The target is a YtkA-like domain-containing protein from Chloroflexota: MRNLLIIILLLTLVGCRESAQPTPTRAPDAPRLILEVDPDPPAVGEAALLITLTAPDGQPIDGAQITVRGDMNHAGMQPVMGLSAGSESGVYRVPFRWTMGGDWIITVTASLPDGAQIVETFDLSVES

The starting binder is a nanobody (VHH) of 121 residues: QVQLVESGGRLVQTGGSLRLSCAASGDLSSVSFMGWFRQAPGKEREFVAAIEWNGGNTYYADSVAGRFTISRDNAKNTVALQMNSLKPEDTAIYYCAAFAFLSPGDPKDYWGQGTQVTVSS

Predicted structure:
């Protein structure tokens, strides 16, 4: 009975990732940038992007400037922009808006306090 | 390329007001945000305020919210920072910045030379 509960728990832990999956890995010694979306899964309307920025040793990085550009894949639409005003424990909240359902490319730029810049791209599907 | 020129920094007394201006020139077609950062002696540069260049959304650091107002004049390609209820802690060099995307995945930041604001007791 306990072994079945462990197997079920492990299977449920594997099942949650589709909306915040980053596009390809960065260099191993670079800061890590993770994107989460709220609501998840994303749907047309008001949203927030949560960017978590951590050093290679796992420490949070505050004091970065986060800018976001959302592009729809060949929709001919104007990009949707977002900007963070601050952070807490390496987490940056960016107000955002999904203007249409479909496939989006999200470019997140973090300008770090030491002058370094991190650029990551993410592919997301947004529900109508 | 984008060039940014700040003006309006000066000495003011605590409780006073000051308006900074930033004139932008060059190719602004890729600019998404313009804003203000500041750097006090011995501190890291910190975000103050930003405005979407083609929208109306504004962003403020908590330390200035309710006291500072960012605005833009599209006809003059300028961004202004109205600073009210100034405190000695607002003493810093204030930098204008523009954030652009030259293409998807190719962001570009532009910075002015800075303007000094000094708030005396």
């Amino acid at each position: 009975m306990r072994n079945l509960l462990i197997i079920i728990l492990l299977l449920t832990l594997v099942g949650c990732r589709e909306s915040a999956q980053p596009t390809p890995t960065r260099a191993p010694d670079a800061p890590r940038l993770i994107l989460e979306v709220d609501p998840d899964p994303p749907a047309v309307g008001e949203a927030a992007l949560l960017i978590t920025l951590t050093a290679p040793d796992g420490q949070p990085i505050d004091g970065a400037q986060i800018t976001v550009r959302g592009d729809m894949n060949h929709a001919g639409m104007q990009p949707v922009m977002g900007l963070s005003a601050g952070s807490e424990s390496g987490v940056y909240r960016v107000p955002f808006r999904w203007t249409m359902g479909g496939d989006w490319i999200i470019t997140v730029t973090a300008s770090l306090p030491d002058g370094a810049q991190i650029v990551e791209t993410f592919d997301l599907s947004v529900e109508s | 390329q984008v060039q940014l020129v700040e003006s309006g920094g000066r000495l003011v007394q605590t409780g006073g007001s000051l308006r900074l201006s930033c004139a932008a020139s060059g190719d602004l077609s890729s600019v998404s945000f313009m804003g203000w950062f500041r750097q006090a002696p011995g501190k890291e540069r910190e975000f103050v305020a930003a405005i979407e260049w083609n929208g109306g959304n504004t962003y403020y650091a908590d330390s200035v919210a309710g006291r500072f107002t960012i605005s833009r004049d599209n006809a003059k390609n300028t961004v202004a920072l109205q600073m009210n209820s100034l405190k000695p802690e607002d003493t810093a060099i204030y930098y204008c910045a523009a954030f652009a995307f030259l293409s998807p995945g190719d962001p570009k930041d532009y910075w002015g030379q800075g303007t000094q604001v000094t708030v005396s007791s």

The site consists mainly of target strand residues, including Q65, T67, R69, V80 to L83, P95 and R97, together with neighboring loops. Initially, nanobody S32 and F33 in CDR1 lie against target M81, while nanobody F33, F47, A50 and Y59 gather around target L83. CDR3 extends across target T67, R69, D71 and T109. Numbering is sequential along each chain and follows no antibody scheme.

All structures and binding effects described here are computed predictions, not laboratory measurements. Each candidate is made from, and compared with, the best design so far, called the template.

## Candidate 1: F99Y

The predicted result of F99Y is that binding deteriorates. In the template, F99 of CDR3 rests on target T67, whereas the tyrosine variant cannot be placed reliably. The added hydroxyl may be costly to bury without a hydrogen-bond partner. F99 stays.

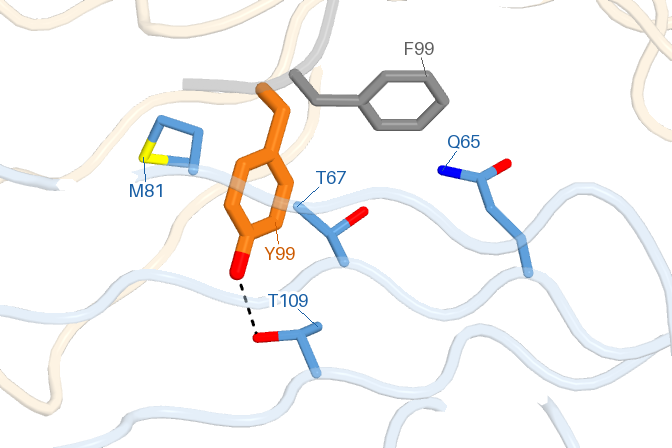
F99Y is shown with the old side chain in gray, the new one in orange, and target Q65, T67, M81 and T109 in blue. Throughout, dashed lines are the polar contacts of just the one model drawn; the text follows the consensus of the predictions, so the two can differ.

## Candidate 2: S32A

In models of the complex, the S32A variant binds more favorably than the template. This CDR1 residue contacts target M81 both before and after the mutation. Removing the hydroxyl leaves a small nonpolar group, which plausibly suits methionine better. S32A is carried forward.

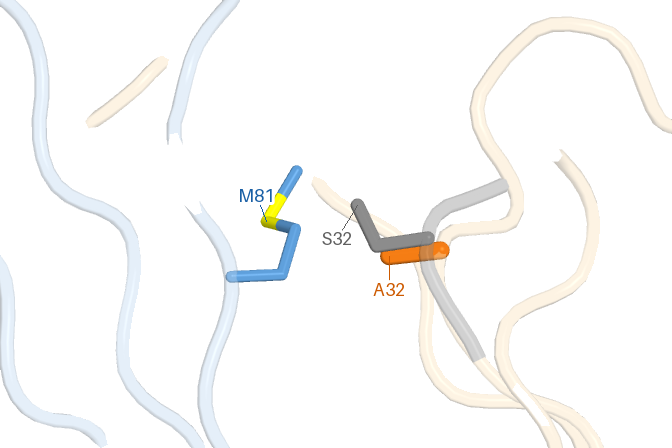
S32A is shown beside target M81.

## Candidate 3: A100L

When A100L is introduced into the template, predicted binding declines sharply. A100 in CDR3 has no consistent target contact, yet leucine leaves the arrangement of the complex uncertain. Lost contacts cannot explain this, although the larger side chain might disturb the loop. The mutation is discarded.

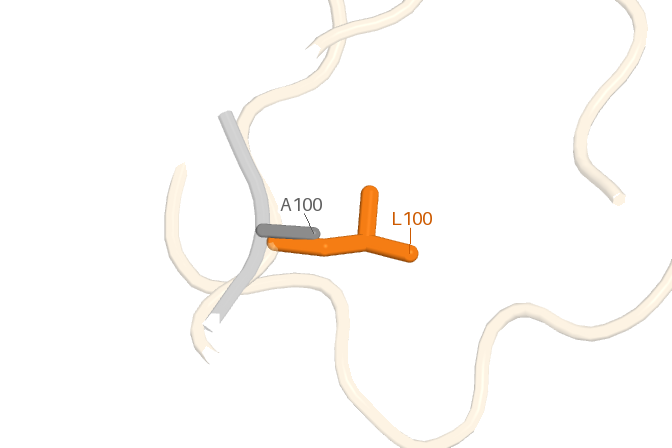
A100L is shown, with no target residue close enough to draw.

## Candidate 4: F33T

For F33T, the prediction is a large loss of binding. F33 in CDR1 spans target M81, G82 and L83, and no dependable binding geometry emerges with threonine. A short, polar side chain probably cannot cover this hydrophobic stretch. The template keeps F33.

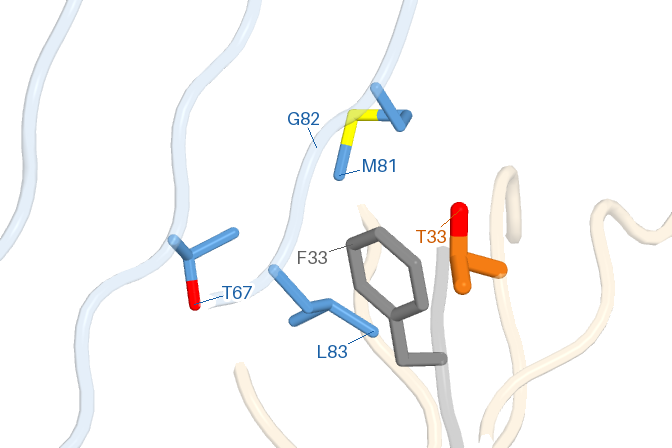
F33T is shown with target T67, M81, G82 and L83.

## Candidate 5: N54S

In the modelled complex, the N54S variant binds about as favorably as the template. Neither asparagine nor serine at this CDR2 position engages the target steadily, consistent with a minor role in recognition. The template is unchanged.

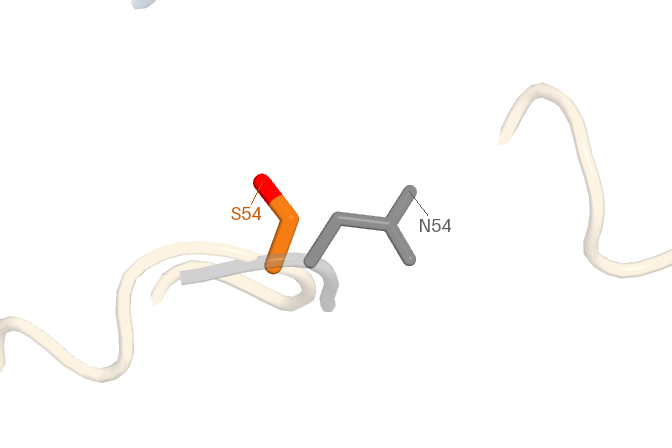
N54S is shown without target residues, as none is near enough.

## Candidate 6: S103N

With S103N in the template, binding is expected to decline. S103 in CDR3 only grazes target R69, and the asparagine variant has no well-defined placement. So light a contact explains little, though the larger amide may fit the loop less well. S103 is retained.

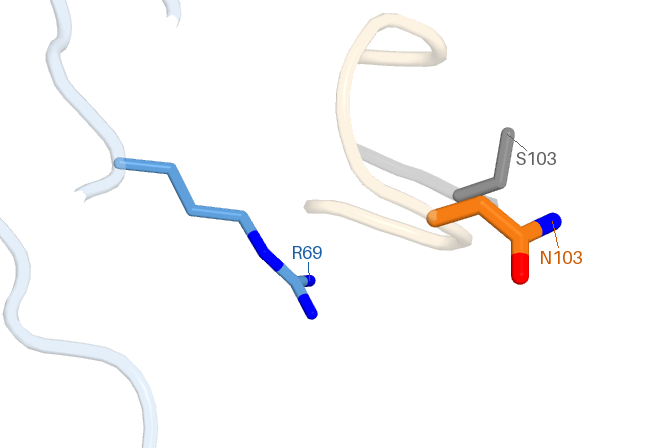
S103N is shown beside target R69.

## Candidate 7: L102G

The computed outcome of L102G is that binding improves. L102 in CDR3 has no steady partner on the target, but the G102 backbone forms a hydrogen bond with target R69. Glycine's flexibility may let the main chain turn toward the arginine.

Elsewhere, nanobody F101 gains contacts with target P79 and V80, and nanobody P107 with target T67. Nanobody F47 and A50 leave target L83, and nanobody F99 leaves target T67. L102G joins the template.

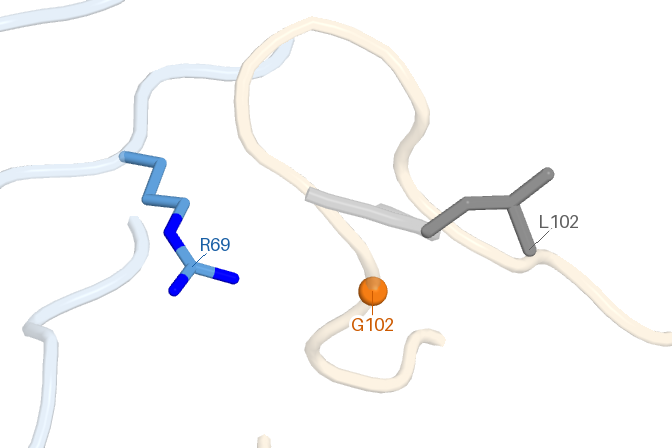
L102G is shown with target R69.

## Candidate 8: A100L with G102

Modelled with the target, the A100L variant binds far less favorably than the updated template. A100 now brushes target M81, and leucine again prevents a reliable placement. The nearby glycine apparently does not make room for it. A100 stays.

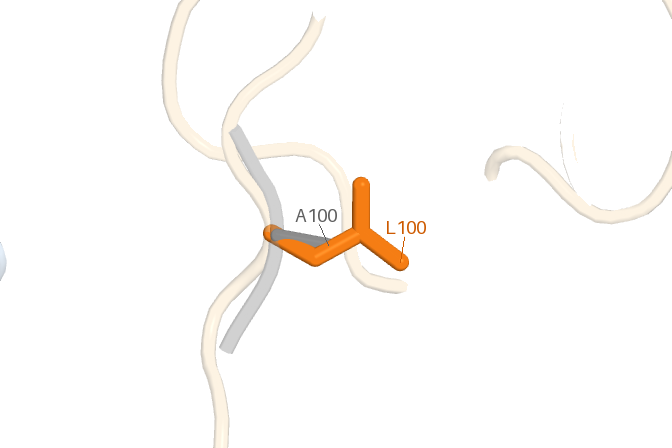
The A100L variant is laid onto the earlier design's pose, with no target residue close enough to draw.

## Candidate 9: A100I

When A100I is introduced, predicted binding falls steeply. Alanine's marginal contact with target M81 gives way to an uncertain complex. Isoleucine and leucine branch at different carbons but fare alike, which suggests that bulk is the difficulty. The mutation is not kept.

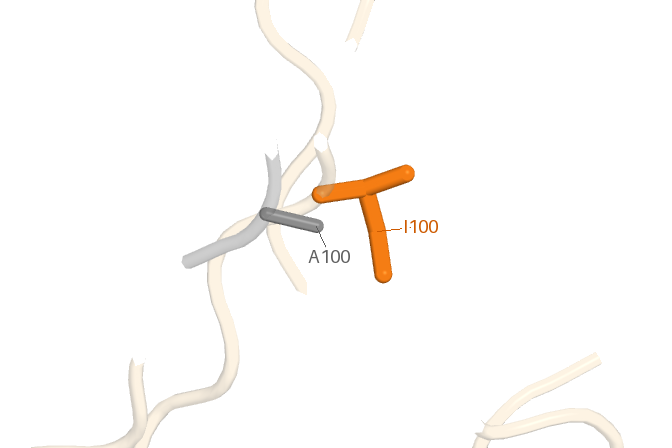
A100I is shown, with no target residue within drawing distance.

## Candidate 10: E52R

For E52R, binding is predicted to deteriorate greatly. E52 in CDR2 forms a salt bridge with target R97, while the arginine variant lacks a trustworthy pose. Reversing the charge would replace that attraction with two neighboring positive groups, a likely cause of the loss. E52 is retained.

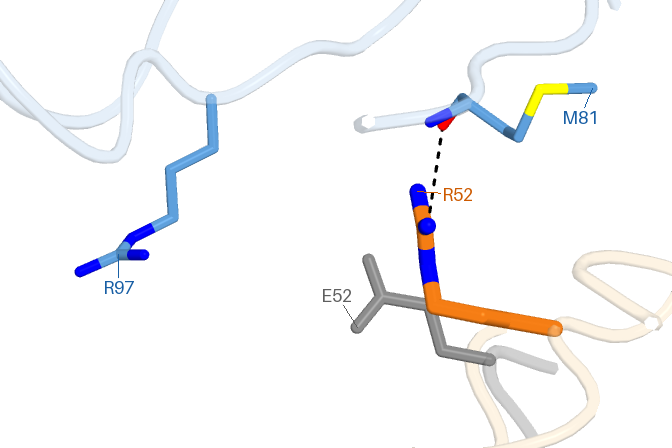
E52R is shown with target M81 and R97.

## Candidate 11: P107T

In the computed complex, the P107T variant binds far more favorably than the template. P107 in CDR3 lies on target T67 and T109. Threonine keeps the first contact and exchanges the second for target R69 and M81.

The loop also regroups around target R69. Nanobody F101 gains contact with it and the backbones of S103 and D106 form hydrogen bonds to it, while the G102 bond and the P104 contact are lost. Release from proline's ring constraint may permit this fit, so the benefit need not come from threonine's side chain alone. P107T is carried forward.

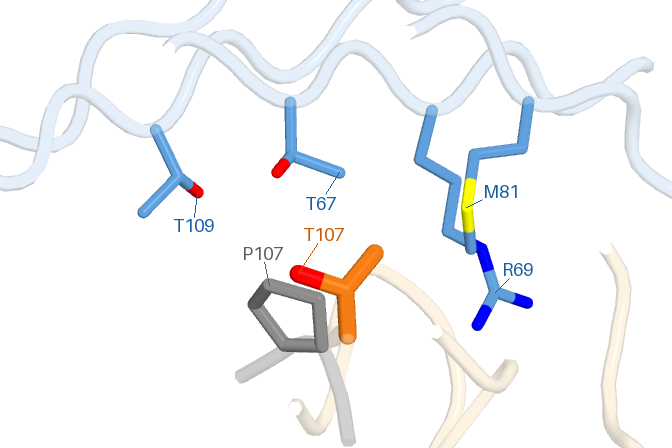
P107T is shown with target T67, R69, M81 and T109.

## Candidate 12: A100L with G102 and T107

When A100L enters this template, predicted binding again drops sharply. Alanine still makes only glancing contact with target M81, and the leucine variant cannot be positioned with confidence. The same result in different loop settings supports a size limit at this position. The template stands.

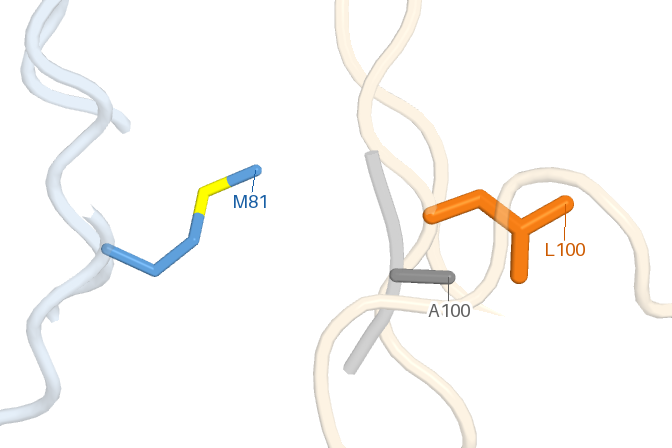
A100L is shown beside target M81.

## Candidate 13: F99W

The predicted effect of F99W is much weaker binding. By this stage, nanobody F99 sits against target M81 and L83, and tryptophan yields no reliable arrangement. Tyrosine and tryptophan both add size and a polar group, so either feature could underlie the preference for phenylalanine. F99 is kept.

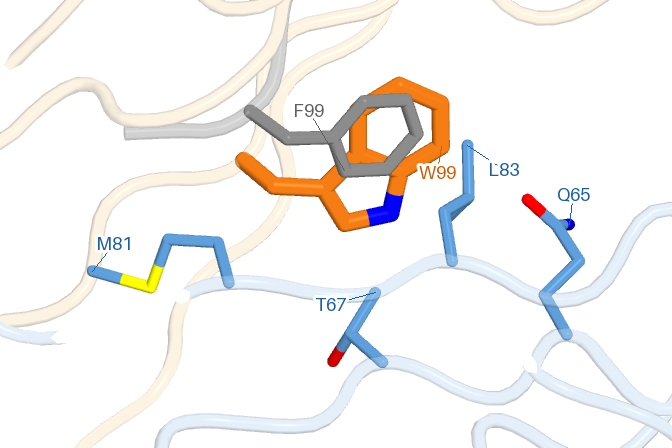
F99W is shown with target Q65, T67, M81 and L83.

## Candidate 14: F33M

In models of the complex, the F33M variant binds about as well as the template. Methionine preserves the contacts with target M81 and L83, though not with G82. Taken with the threonine result, this suggests that hydrophobic reach matters more here than an aromatic ring. With no clear gain, F33 remains.

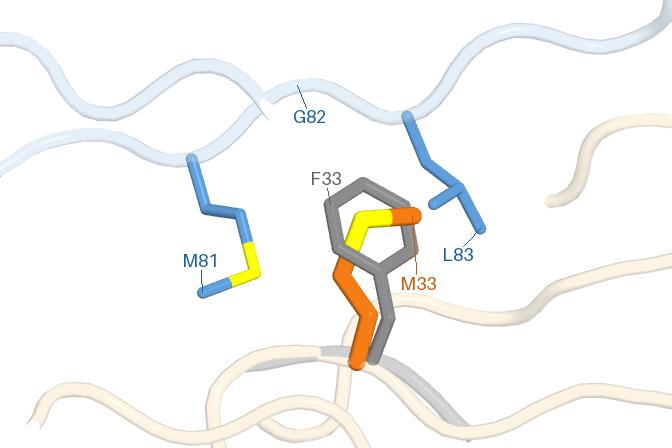
F33M is shown with target M81, G82 and L83.

## Candidate 15: P104E

When P104E is introduced, predicted binding improves. P104 in CDR3 just reaches target R69, whereas glutamate has no persistent target contact. Nanobody G102 regains its backbone hydrogen bond to that arginine as S103 loses its own, and nanobody F33 leaves target G82.

No salt bridge from E104 appears, so its direct contacts do not explain the gain. A freer backbone or longer-range attraction to the arginine may contribute. P104E joins the template.

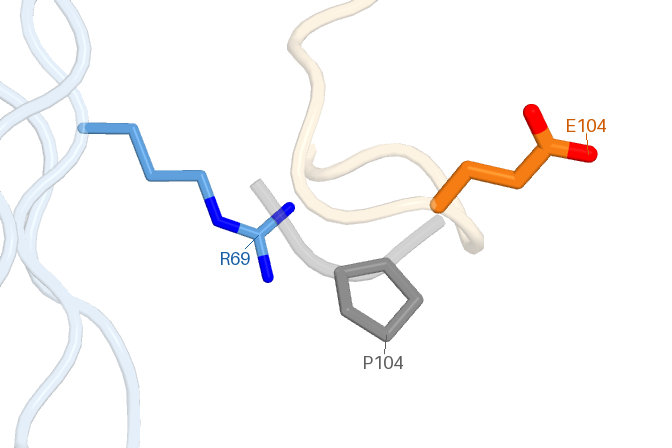
P104E is shown beside target R69.

## Candidate 16: A32F

For A32F, the computed outcome is a large deterioration in binding. Phenylalanine touches target M81, as alanine does. Nanobody F33 regains target G82, and nanobody F99 gains target Q65 and T67. However, nanobody E52 loses its salt bridge to target R97, and nanobody E44 and Y59 separate from target P113 and P95, respectively. The bulky ring probably shifts the binder at the expense of more valuable interactions. A32 is retained.

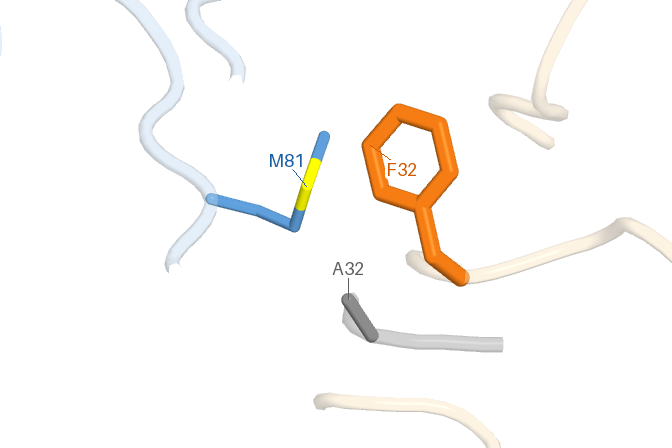
A32F is shown with target M81.

## Final design and preferences of the site

The best design is candidate 15, which combines S32A, L102G, P104E and P107T: QVQLVESGGRLVQTGGSLRLSCAASGDLSSVAFMGWFRQAPGKEREFVAAIEWNGGNTYYADSVAGRFTISRDNAKNTVALQMNSLKPEDTAIYYCAAFAFGSEGDTKDYWGQGTQVTVSS

It is predicted to bind far better than the starting nanobody, and its interface is modelled with confidence.

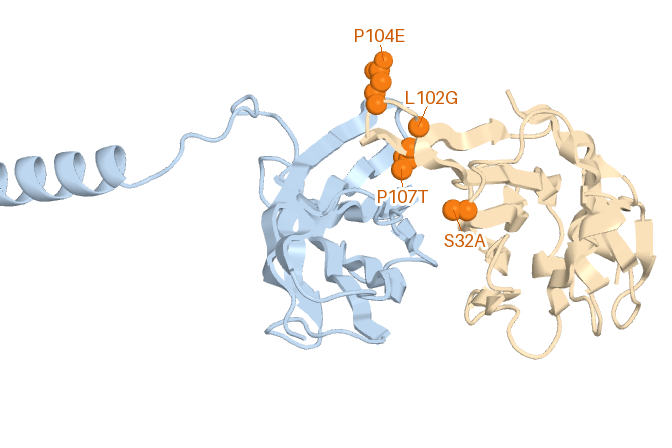
The whole final complex is shown with the target in pale blue, the binder in pale orange, and side chains that differ from the start as orange spheres.

The predictions favor close-fitting hydrophobic coverage of target M81 and L83. On the nanobody, this means a small alanine at 32, phenylalanine or methionine at 33, and phenylalanine at 99. Nanobody F101, which no candidate varies, extends the coverage over target R69 and P79 to M81.

Two target arginines supply the polar interactions. R97 pairs with an acidic side chain at nanobody position 52, while R69 bonds to the CDR3 backbone at 102 and 106. In that loop, the predictions favor glycine at 102, glutamate over proline at 104, and threonine over proline at 107, where it meets target T67, R69 and M81.

The models disfavor added bulk at nanobody positions 32 and 100, tyrosine or tryptophan at 99, a short polar residue at 33, asparagine at 103, and a positive charge at 52.